# Fitting a nanobody to an acidic face of a Devosia protein

An aspartate on a short loop between two strands marks this site on a DUF6894 family protein from an unclassified Devosia. Beside it lie a hydrophobic patch and a helix carrying more aspartates.

The target sequence, possibly a single domain: MPRFFFDIHDSDGLFRDDAGLELENMDVAVGMARRTLSDMVRDAFRDSQTTELSVQIRDGSQGPVVLTVKLETRDEAEDQSR

The starting nanobody: QVQLVESGGGLVQAGGSLRLSCAASGIRFSRYDFGWYRQAPGKERELVAGIAALFGRPYYADSVKGRFTISRDNAKNTVYLQMNSLKPEDTAVYYCAAIDMFRDEYDYWGQGTQVTVSS

Backbone model:
Amino acid sequence: MPRFFFDIHDSDGLFRDDAGLELENMDVAVGMARRTLSDMVRDAFRDSQTTELSVQIRDGSQGPVVLTVKLETRDEAEDQSR
Amino acid sequence: QVQLVESGGGLVQAGGSLRLSCAASGIRFSRYDFGWYRQAPGKERELVAGIAALFGRPYYADSVKGRFTISRDNAKNTVYLQMNSLKPEDTAVYYCAAIDMFRDEYDYWGQGTQVTVSS
Repeated sequence: MPRFFFDIHDSDGLFRDDAGLELENMDVAVGMARRTLSDMVRDAFRDSQTTELSVQIRDGSQGPVVLTVKLETRDEAEDQSR
Repeated sequence: QVQLVESGGGLVQAGGSLRLSCAASGIRFSRYDFGWYRQAPGKERELVAGIAALFGRPYYADSVKGRFTISRDNAKNTVYLQMNSLKPEDTAVYYCAAIDMFRDEYDYWGQGTQVTVSS
């Protein structure tokens, strides 16, 4: 089975996955990455900071697949005062 | 304001079981690796089991493999250590420790919970 590596980028850190997982295909890897992002986004909502989270999936043969979530809070009243 | 609070320790007879819990607050739980460490009187603190932030991969010291199971519940901000087939040698204070997955040093430690295994 191919081996997939899951690098994680938060706005203040990067984790490089040196271990990886043997998975049937990229679709399974994407499903696992979505679950990881779901947990991390839930926790980020609690501190109400603006954040950007991504998971990069590498299999060594093709360009990486990247999943990104951006949590952003804007004060639209300030934007409208122009 | 970060707290790790262990619970579930106590006195148990050899061959018995205990389940330790580590409740975490004040951190983004799902980005932390966790470890259980123990320290017996006159001995150095030693790693018992760890669990990764990424996919909850466990790892164990040889002395506890097959007897202890570490797990995590990201929704409840809690790490567990199921200890089965306990031996008098397992008697120690057990500590929960956390490290941000982007770093390589433990950032936070709990107060510890006493486990005593009698023969």

All structures and outcomes here are a structural model's predictions, plausible but never checked by experiment. Numbering runs sequentially along each chain, not by an antibody scheme. Every mutation was made in the binder, starting from the best design so far, the incumbent.

## CDR1, CDR3 and the acidic loop

The first mutant changed isoleucine 99 to valine, at a CDR3 position with no steady target contact. Swapping it in left the binder predicted to bind much like the incumbent, which stayed. Val99 made no contact either, and a new touch between binder Met101 and target Met40 brought no evident benefit.

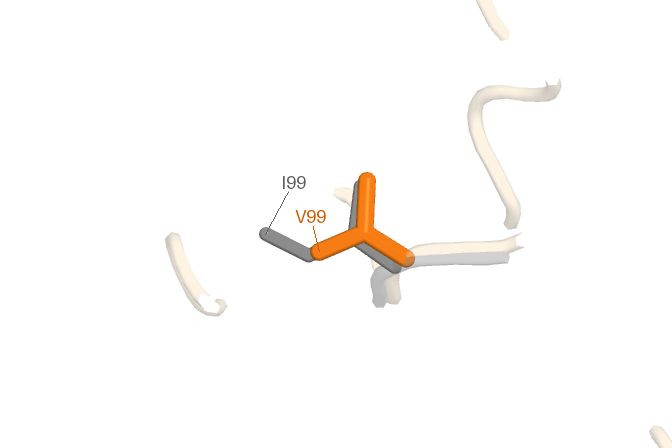
Isoleucine 99 to valine, with the old side chain gray and the new one orange; target residues, blue in these close-ups, are too distant to appear. These views use one predicted model apiece and draw its polar contacts as dashes; only those that persist from model to model count as bonds in the text.

Next came arginine 31 to asparagine in CDR1. The arginine had formed salt bridges with target Asp10 and Asp12, the loop aspartate. Once this mutation was made, the predicted interaction was badly undermined, and no reliable binding pose emerged. A short, neutral amide probably could not replace a long cation between two carboxylates.

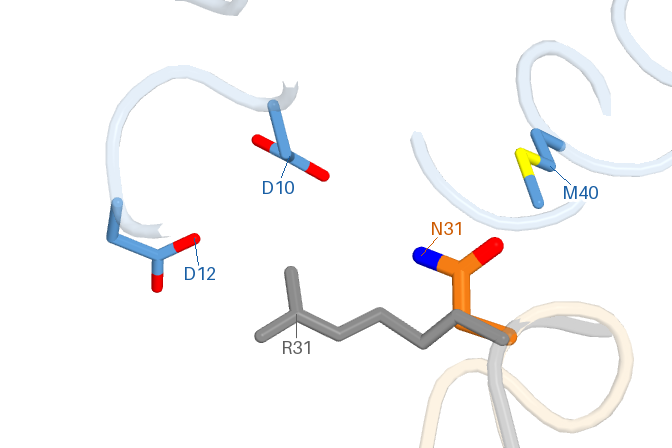
Arginine 31 to asparagine, overlaid on the earlier pose, with target Asp10, Asp12 and Met40.

Aspartate 107 to lysine reversed a CDR3 charge that had no steady partner on the target. Under this mutation, computed affinity hardly moved, and it was not kept. Lys107 found no partner, while binder Leu54 lost its packing against target Phe6.

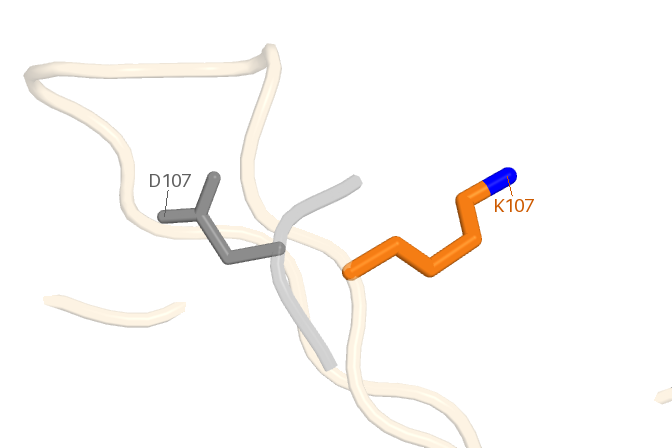
Aspartate 107 to lysine, with no target residue close enough to draw.

Aspartate 33 to asparagine neutralized a CDR1 residue that also lacked steady contact. Once it was introduced, the nanobody became a tighter binder in the model, and the new incumbent. Asn33 stayed off the target, but framework Asn77 gained a hydrogen bond to target Arg46. Shedding negative charge near an acidic surface may have helped, though the effect was indirect.

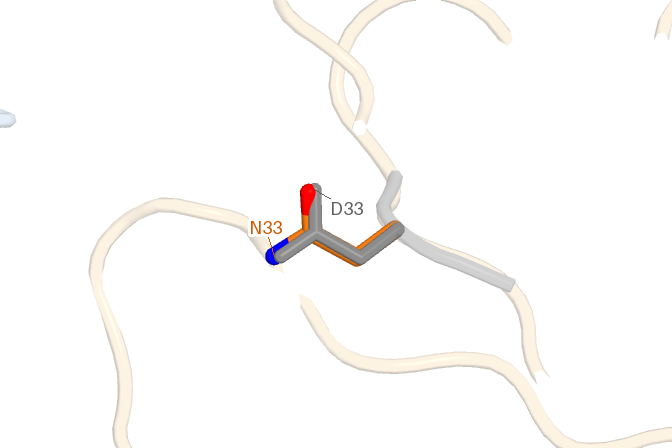
Aspartate 33 to asparagine, with no target residue within drawing range.

One mutant combined arginine 31 to lysine, glutamate 105 to aspartate and aspartate 107 to lysine. Of the old residues, only Arg31 had engaged the target, at Asp10 and Asp12. Together these produced tighter predicted binding, and all three were carried forward. Lys31 kept both salt bridges, the other two remained out of contact, and binder Asp100 now sat close to the like-charged target Asp12. No single mutation could be credited with the gain.

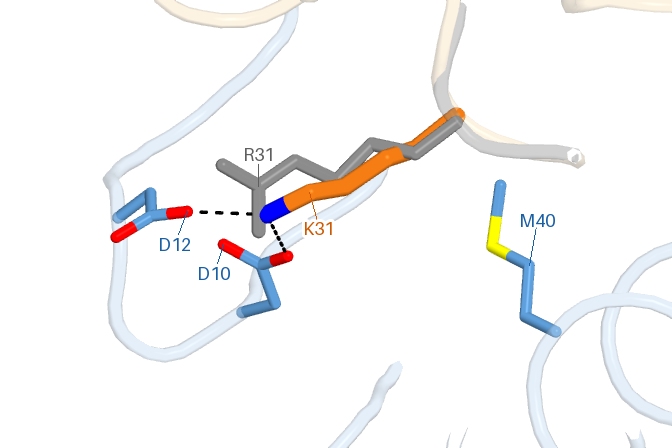
Arginine 31 to lysine, with target Asp10, Asp12 and Met40.

Isoleucine 99 to valine was retried in this background, where the isoleucine still made no steady contact. Following the mutation, the target was predicted to be bound about as well as by the incumbent, which stayed. Valine again touched nothing, so the missing methyl group seemed unimportant.

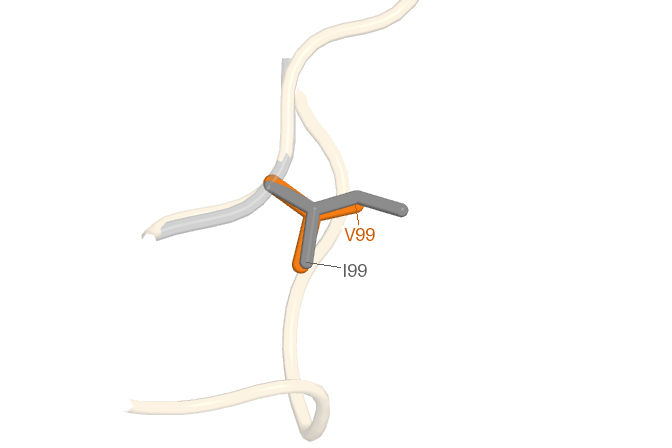
Isoleucine 99 to valine in the newer background, with no target residue near enough to show.

## CDR3 and the hydrophobic strands

Phenylalanine 29 to asparagine was joined by aspartate 100 to tyrosine and phenylalanine 102 to leucine. The Phe29 backbone had bonded to target Asp43, Asp100 had neighbored target Asp12, and Phe102 had covered the target's strands around Ile8, Leu14 and Phe15. With these swapped in, the binder ended up far weaker by prediction. The model found no convincing pose, and the blame could not be divided.

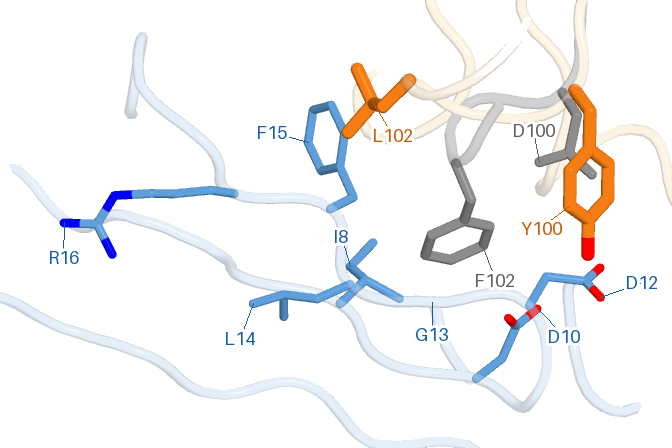
Phenylalanine 102 to leucine and aspartate 100 to tyrosine, overlaid on the earlier pose, with target Ile8, Asp10 and Asp12 through Arg16.

Aspartate 100 to asparagine then altered only the carboxylate facing target Asp12. Once it was made, the modelled interaction was strengthened, and this mutant became the incumbent. Asn100 hydrogen-bonded to Asp12. An amide is about the size of a carboxylate but can donate a hydrogen bond, so it likely turned repulsion into attraction.

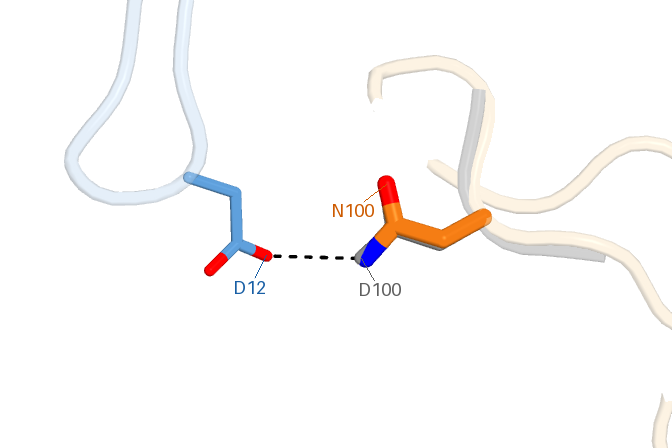
Aspartate 100 to asparagine, beside target Asp12.

Serine 30 to lysine came with methionine 101 to phenylalanine and phenylalanine 102 to leucine. Ser30 had nestled against target Asp39 and Met40 and bonded to Asp43, while the other two shared target Phe15. Under these mutations, predicted affinity fell steeply, leaving no trustworthy pose. Crowding at the helix or disturbed packing on the strands could each have been responsible.

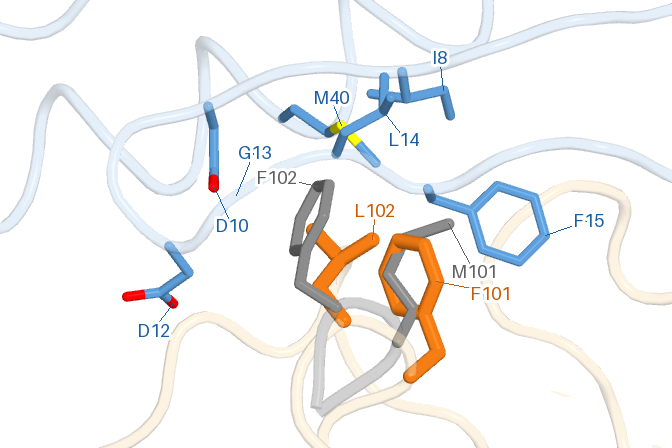
Phenylalanine 102 to leucine and methionine 101 to phenylalanine, overlaid on the earlier pose, with target Ile8, Asp10, Asp12 through Phe15, and Met40.

Phenylalanine 102 to isoleucine, alone, replaced the ring lying across target Ile8, Asp10 and Asp12 through Phe15. Once it was introduced, the binder was predicted to be neither tighter nor weaker, and phenylalanine stayed. Ile102 lost Ile8 and Phe15, but binder Met101 picked up Ile8 and binder Arg103 leaned on target Asp12. Its neighbors apparently compensated, so the ring was not essential.

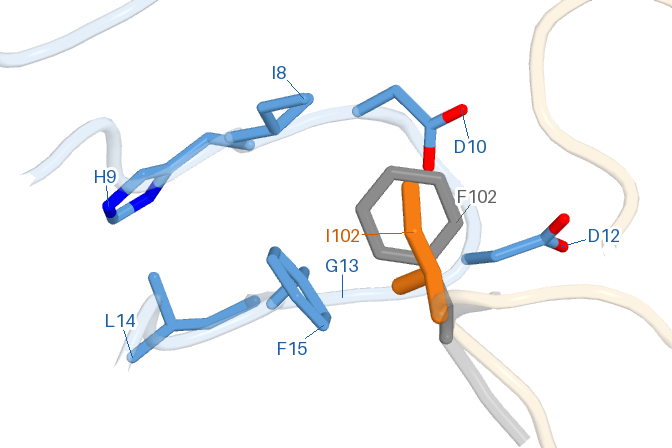
Phenylalanine 102 to isoleucine, with target Ile8 through Asp10 and Asp12 through Phe15.

Aspartate 104 to proline changed a CDR3 residue without steady target contact. Compared with the incumbent, it produced equivalent computed binding and was not adopted. Pro104 made no contact either, so removing an acid did not automatically help.

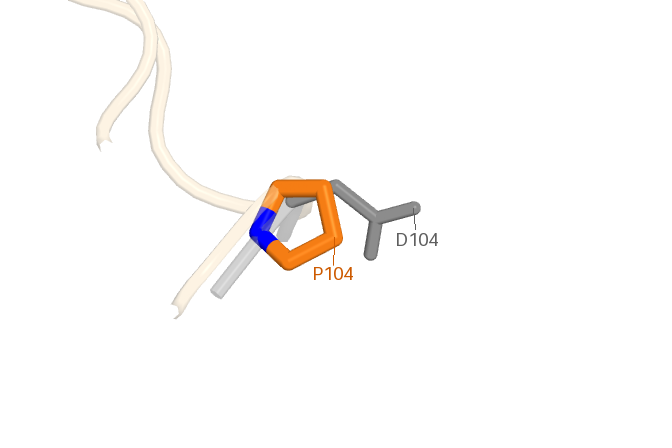
Aspartate 104 to proline, with no target residue close enough to draw.

## The helix and the loops around it

Arginine 28 to lysine, lysine 31 to arginine and asparagine 100 to histidine were made together. Arg28 had rested on target Asp43 and Ala44, paired with Asp47 and hydrogen-bonded to Thr51; the other two had held target Asp12, with Lys31 also reaching Asp10. Following these mutations, the target was predicted to be bound far worse.

Lys28 kept Asp47 but exchanged Ala44 and Thr51 for target Ser11 and Asp12. Arg31 kept Asp10 but left Asp12 for target Met40 and Asp43. His100 only grazed Asp12, and binder Arg57 lost its salt bridge to target Asp17. Even with the cations retained, the polar network had rearranged, which probably explained the loss.

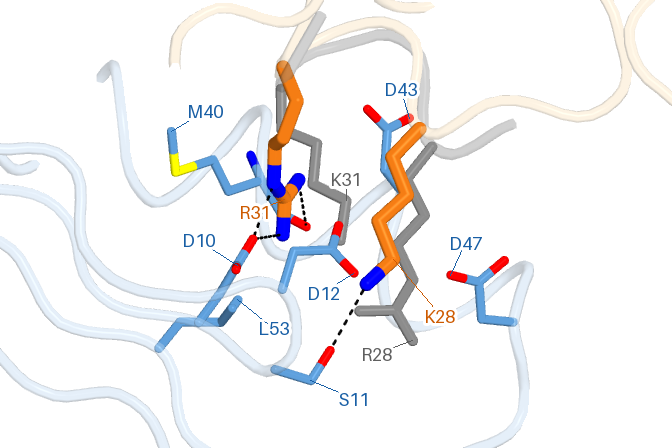
Arginine 28 to lysine and lysine 31 to arginine, with target Asp10, Ser11, Asp12, Met40, Asp43, Asp47 and Leu53.

Another mutant combined arginine 28 to asparagine, serine 30 to glycine and phenylalanine 102 to tyrosine, altering two helix contacts and the ring on the strands. Swapping these in gave a much weaker predicted binder. Asn28 merely touched target Asp43, and Gly30 kept only its backbone bond to it. Tyr102 bonded to target Asp10 but lost Ile8, and the hydrogen bonds from binder Asn77 and Asn100 disappeared. A thinner grip on the helix was one plausible cause.

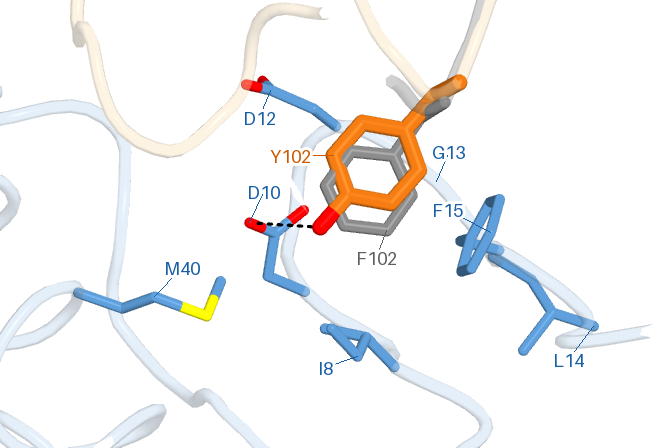
Phenylalanine 102 to tyrosine, with target Ile8, Asp10, Asp12 through Phe15, and Met40.

Serine 30 to tyrosine, arginine 57 to threonine and phenylalanine 102 to alanine altered the contacts with the target's helix, Asp17 and strands, respectively. Once they were made, the modelled interaction was severely undermined. The binder shifted, with Tyr30 reaching target Asp10 and Arg28 moving toward target Ser11 and Asp12. Thr57 had no steady partner, and Ala102 touched only target Phe15. Added bulk at the helix and lost bulk on the strands may both have contributed.

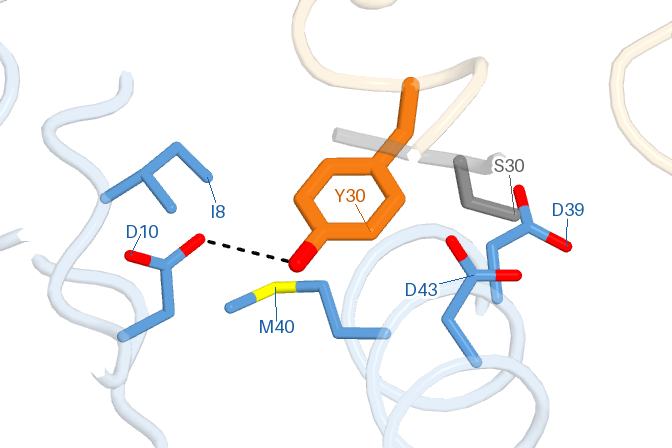
Serine 30 to tyrosine, with target Ile8, Asp10, Asp39, Met40 and Asp43.

Arginine 28 to glutamine, serine 30 to glycine and phenylalanine 102 to tryptophan revisited the residues holding target Asp47, Asp43 and the strands. Under this combination, expected affinity dropped sharply, and no dependable pose was found. Losing the charge and hydroxyl in CDR1 might have sufficed, so tryptophan could not be judged separately.

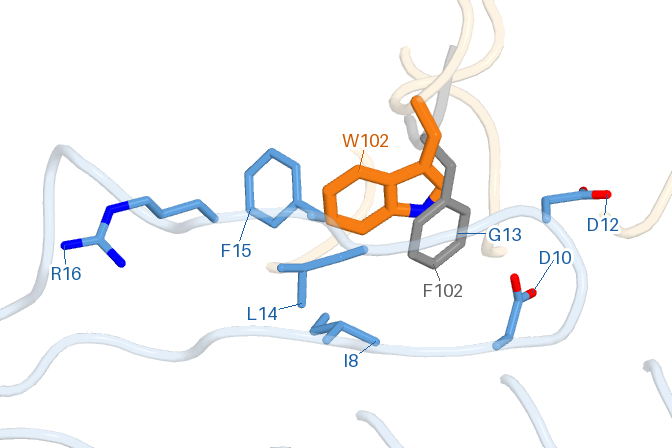
Phenylalanine 102 to tryptophan, overlaid on the earlier pose, with target Ile8, Asp10 and Asp12 through Arg16.

## CDR2 and the neighboring contacts

Phenylalanine 55 to serine accompanied asparagine 100 to histidine and phenylalanine 102 to valine. Phe55, in CDR2, had packed against target Phe6, Leu21 and Met32, while the others had held target Asp12 and the strands. Once these were introduced, the nanobody became a far weaker binder in the model, without a credible pose. Shrinking two hydrophobic contacts at once was a likely cause.

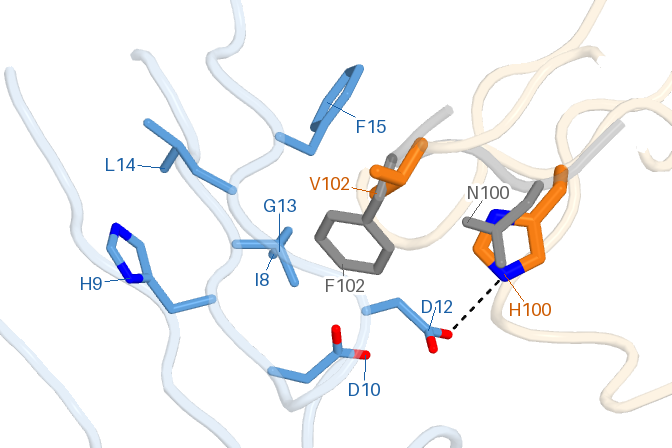
Phenylalanine 102 to valine and asparagine 100 to histidine, with target Ile8 through Asp10 and Asp12 through Phe15.

Arginine 28 to methionine, leucine 54 to tyrosine and asparagine 100 to lysine replaced the partners of target Asp47, of Phe6 and Asp17, and of Asp12, respectively. The trio produced much looser predicted binding, and the model could not place the binder confidently. A lost salt bridge or crowding by the larger residues could have explained it.

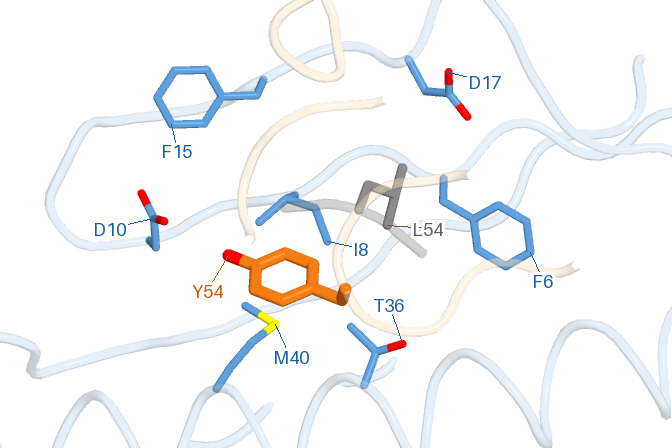
Leucine 54 to tyrosine, overlaid on the earlier pose, with target Phe6, Ile8, Asp10, Phe15, Asp17, Thr36 and Met40.

Phenylalanine 29 to asparagine was also tested alone, at a residue that had met target Asp43 only through its backbone. Following this mutation, the target was predicted to be bound worse than by the incumbent. The backbone bond survived and binder Arg103 touched target Asp12, but framework Asn74 lost its hold on target Asp39. The ring may have braced CDR1 and the nearby framework from within.

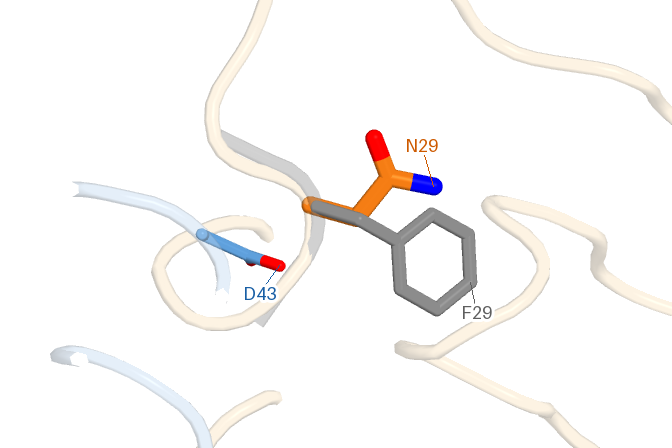
Phenylalanine 29 to asparagine, beside target Asp43.

## What this target wants

The best design overall carried arginine 31 to lysine, aspartate 33 to asparagine, aspartate 100 to asparagine, glutamate 105 to aspartate and aspartate 107 to lysine. It was predicted to bind far better than the start, with a confidently modelled interface.

Its sequence: QVQLVESGGGLVQAGGSLRLSCAASGIRFSKYNFGWYRQAPGKERELVAGIAALFGRPYYADSVKGRFTISRDNAKNTVYLQMNSLKPEDTAVYYCAAINMFRDDYKYWGQGTQVTVSS

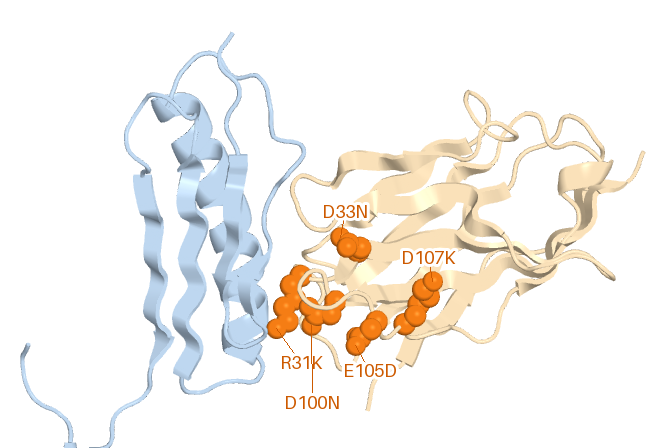
The final complex, target pale blue and binder pale orange, with side chains that differ from the start as orange spheres.

The predictions favored a long cation at binder position 31 for target Asp10 and Asp12, and neutral asparagines at 33 and 100, the latter bonding to Asp12. On the helix side, they favored Arg28 reaching target Asp47, a small Ser30 bonding to target Asp43, and Phe29 between them, with framework Asn74 and Asn77 adding hydrogen bonds.

The binder's hydrophobic contacts came mainly from Leu54, Phe55, Met101 and either phenylalanine or isoleucine at 102, with Arg57 pairing with target Asp17. Support for keeping positions 28, 30, 54, 55, 57 and 101 rested on contacts and combined mutants, so it was less certain. The clearest things to avoid, by these predictions, were acids at 33 or 100 and asparagine at 29 or 31.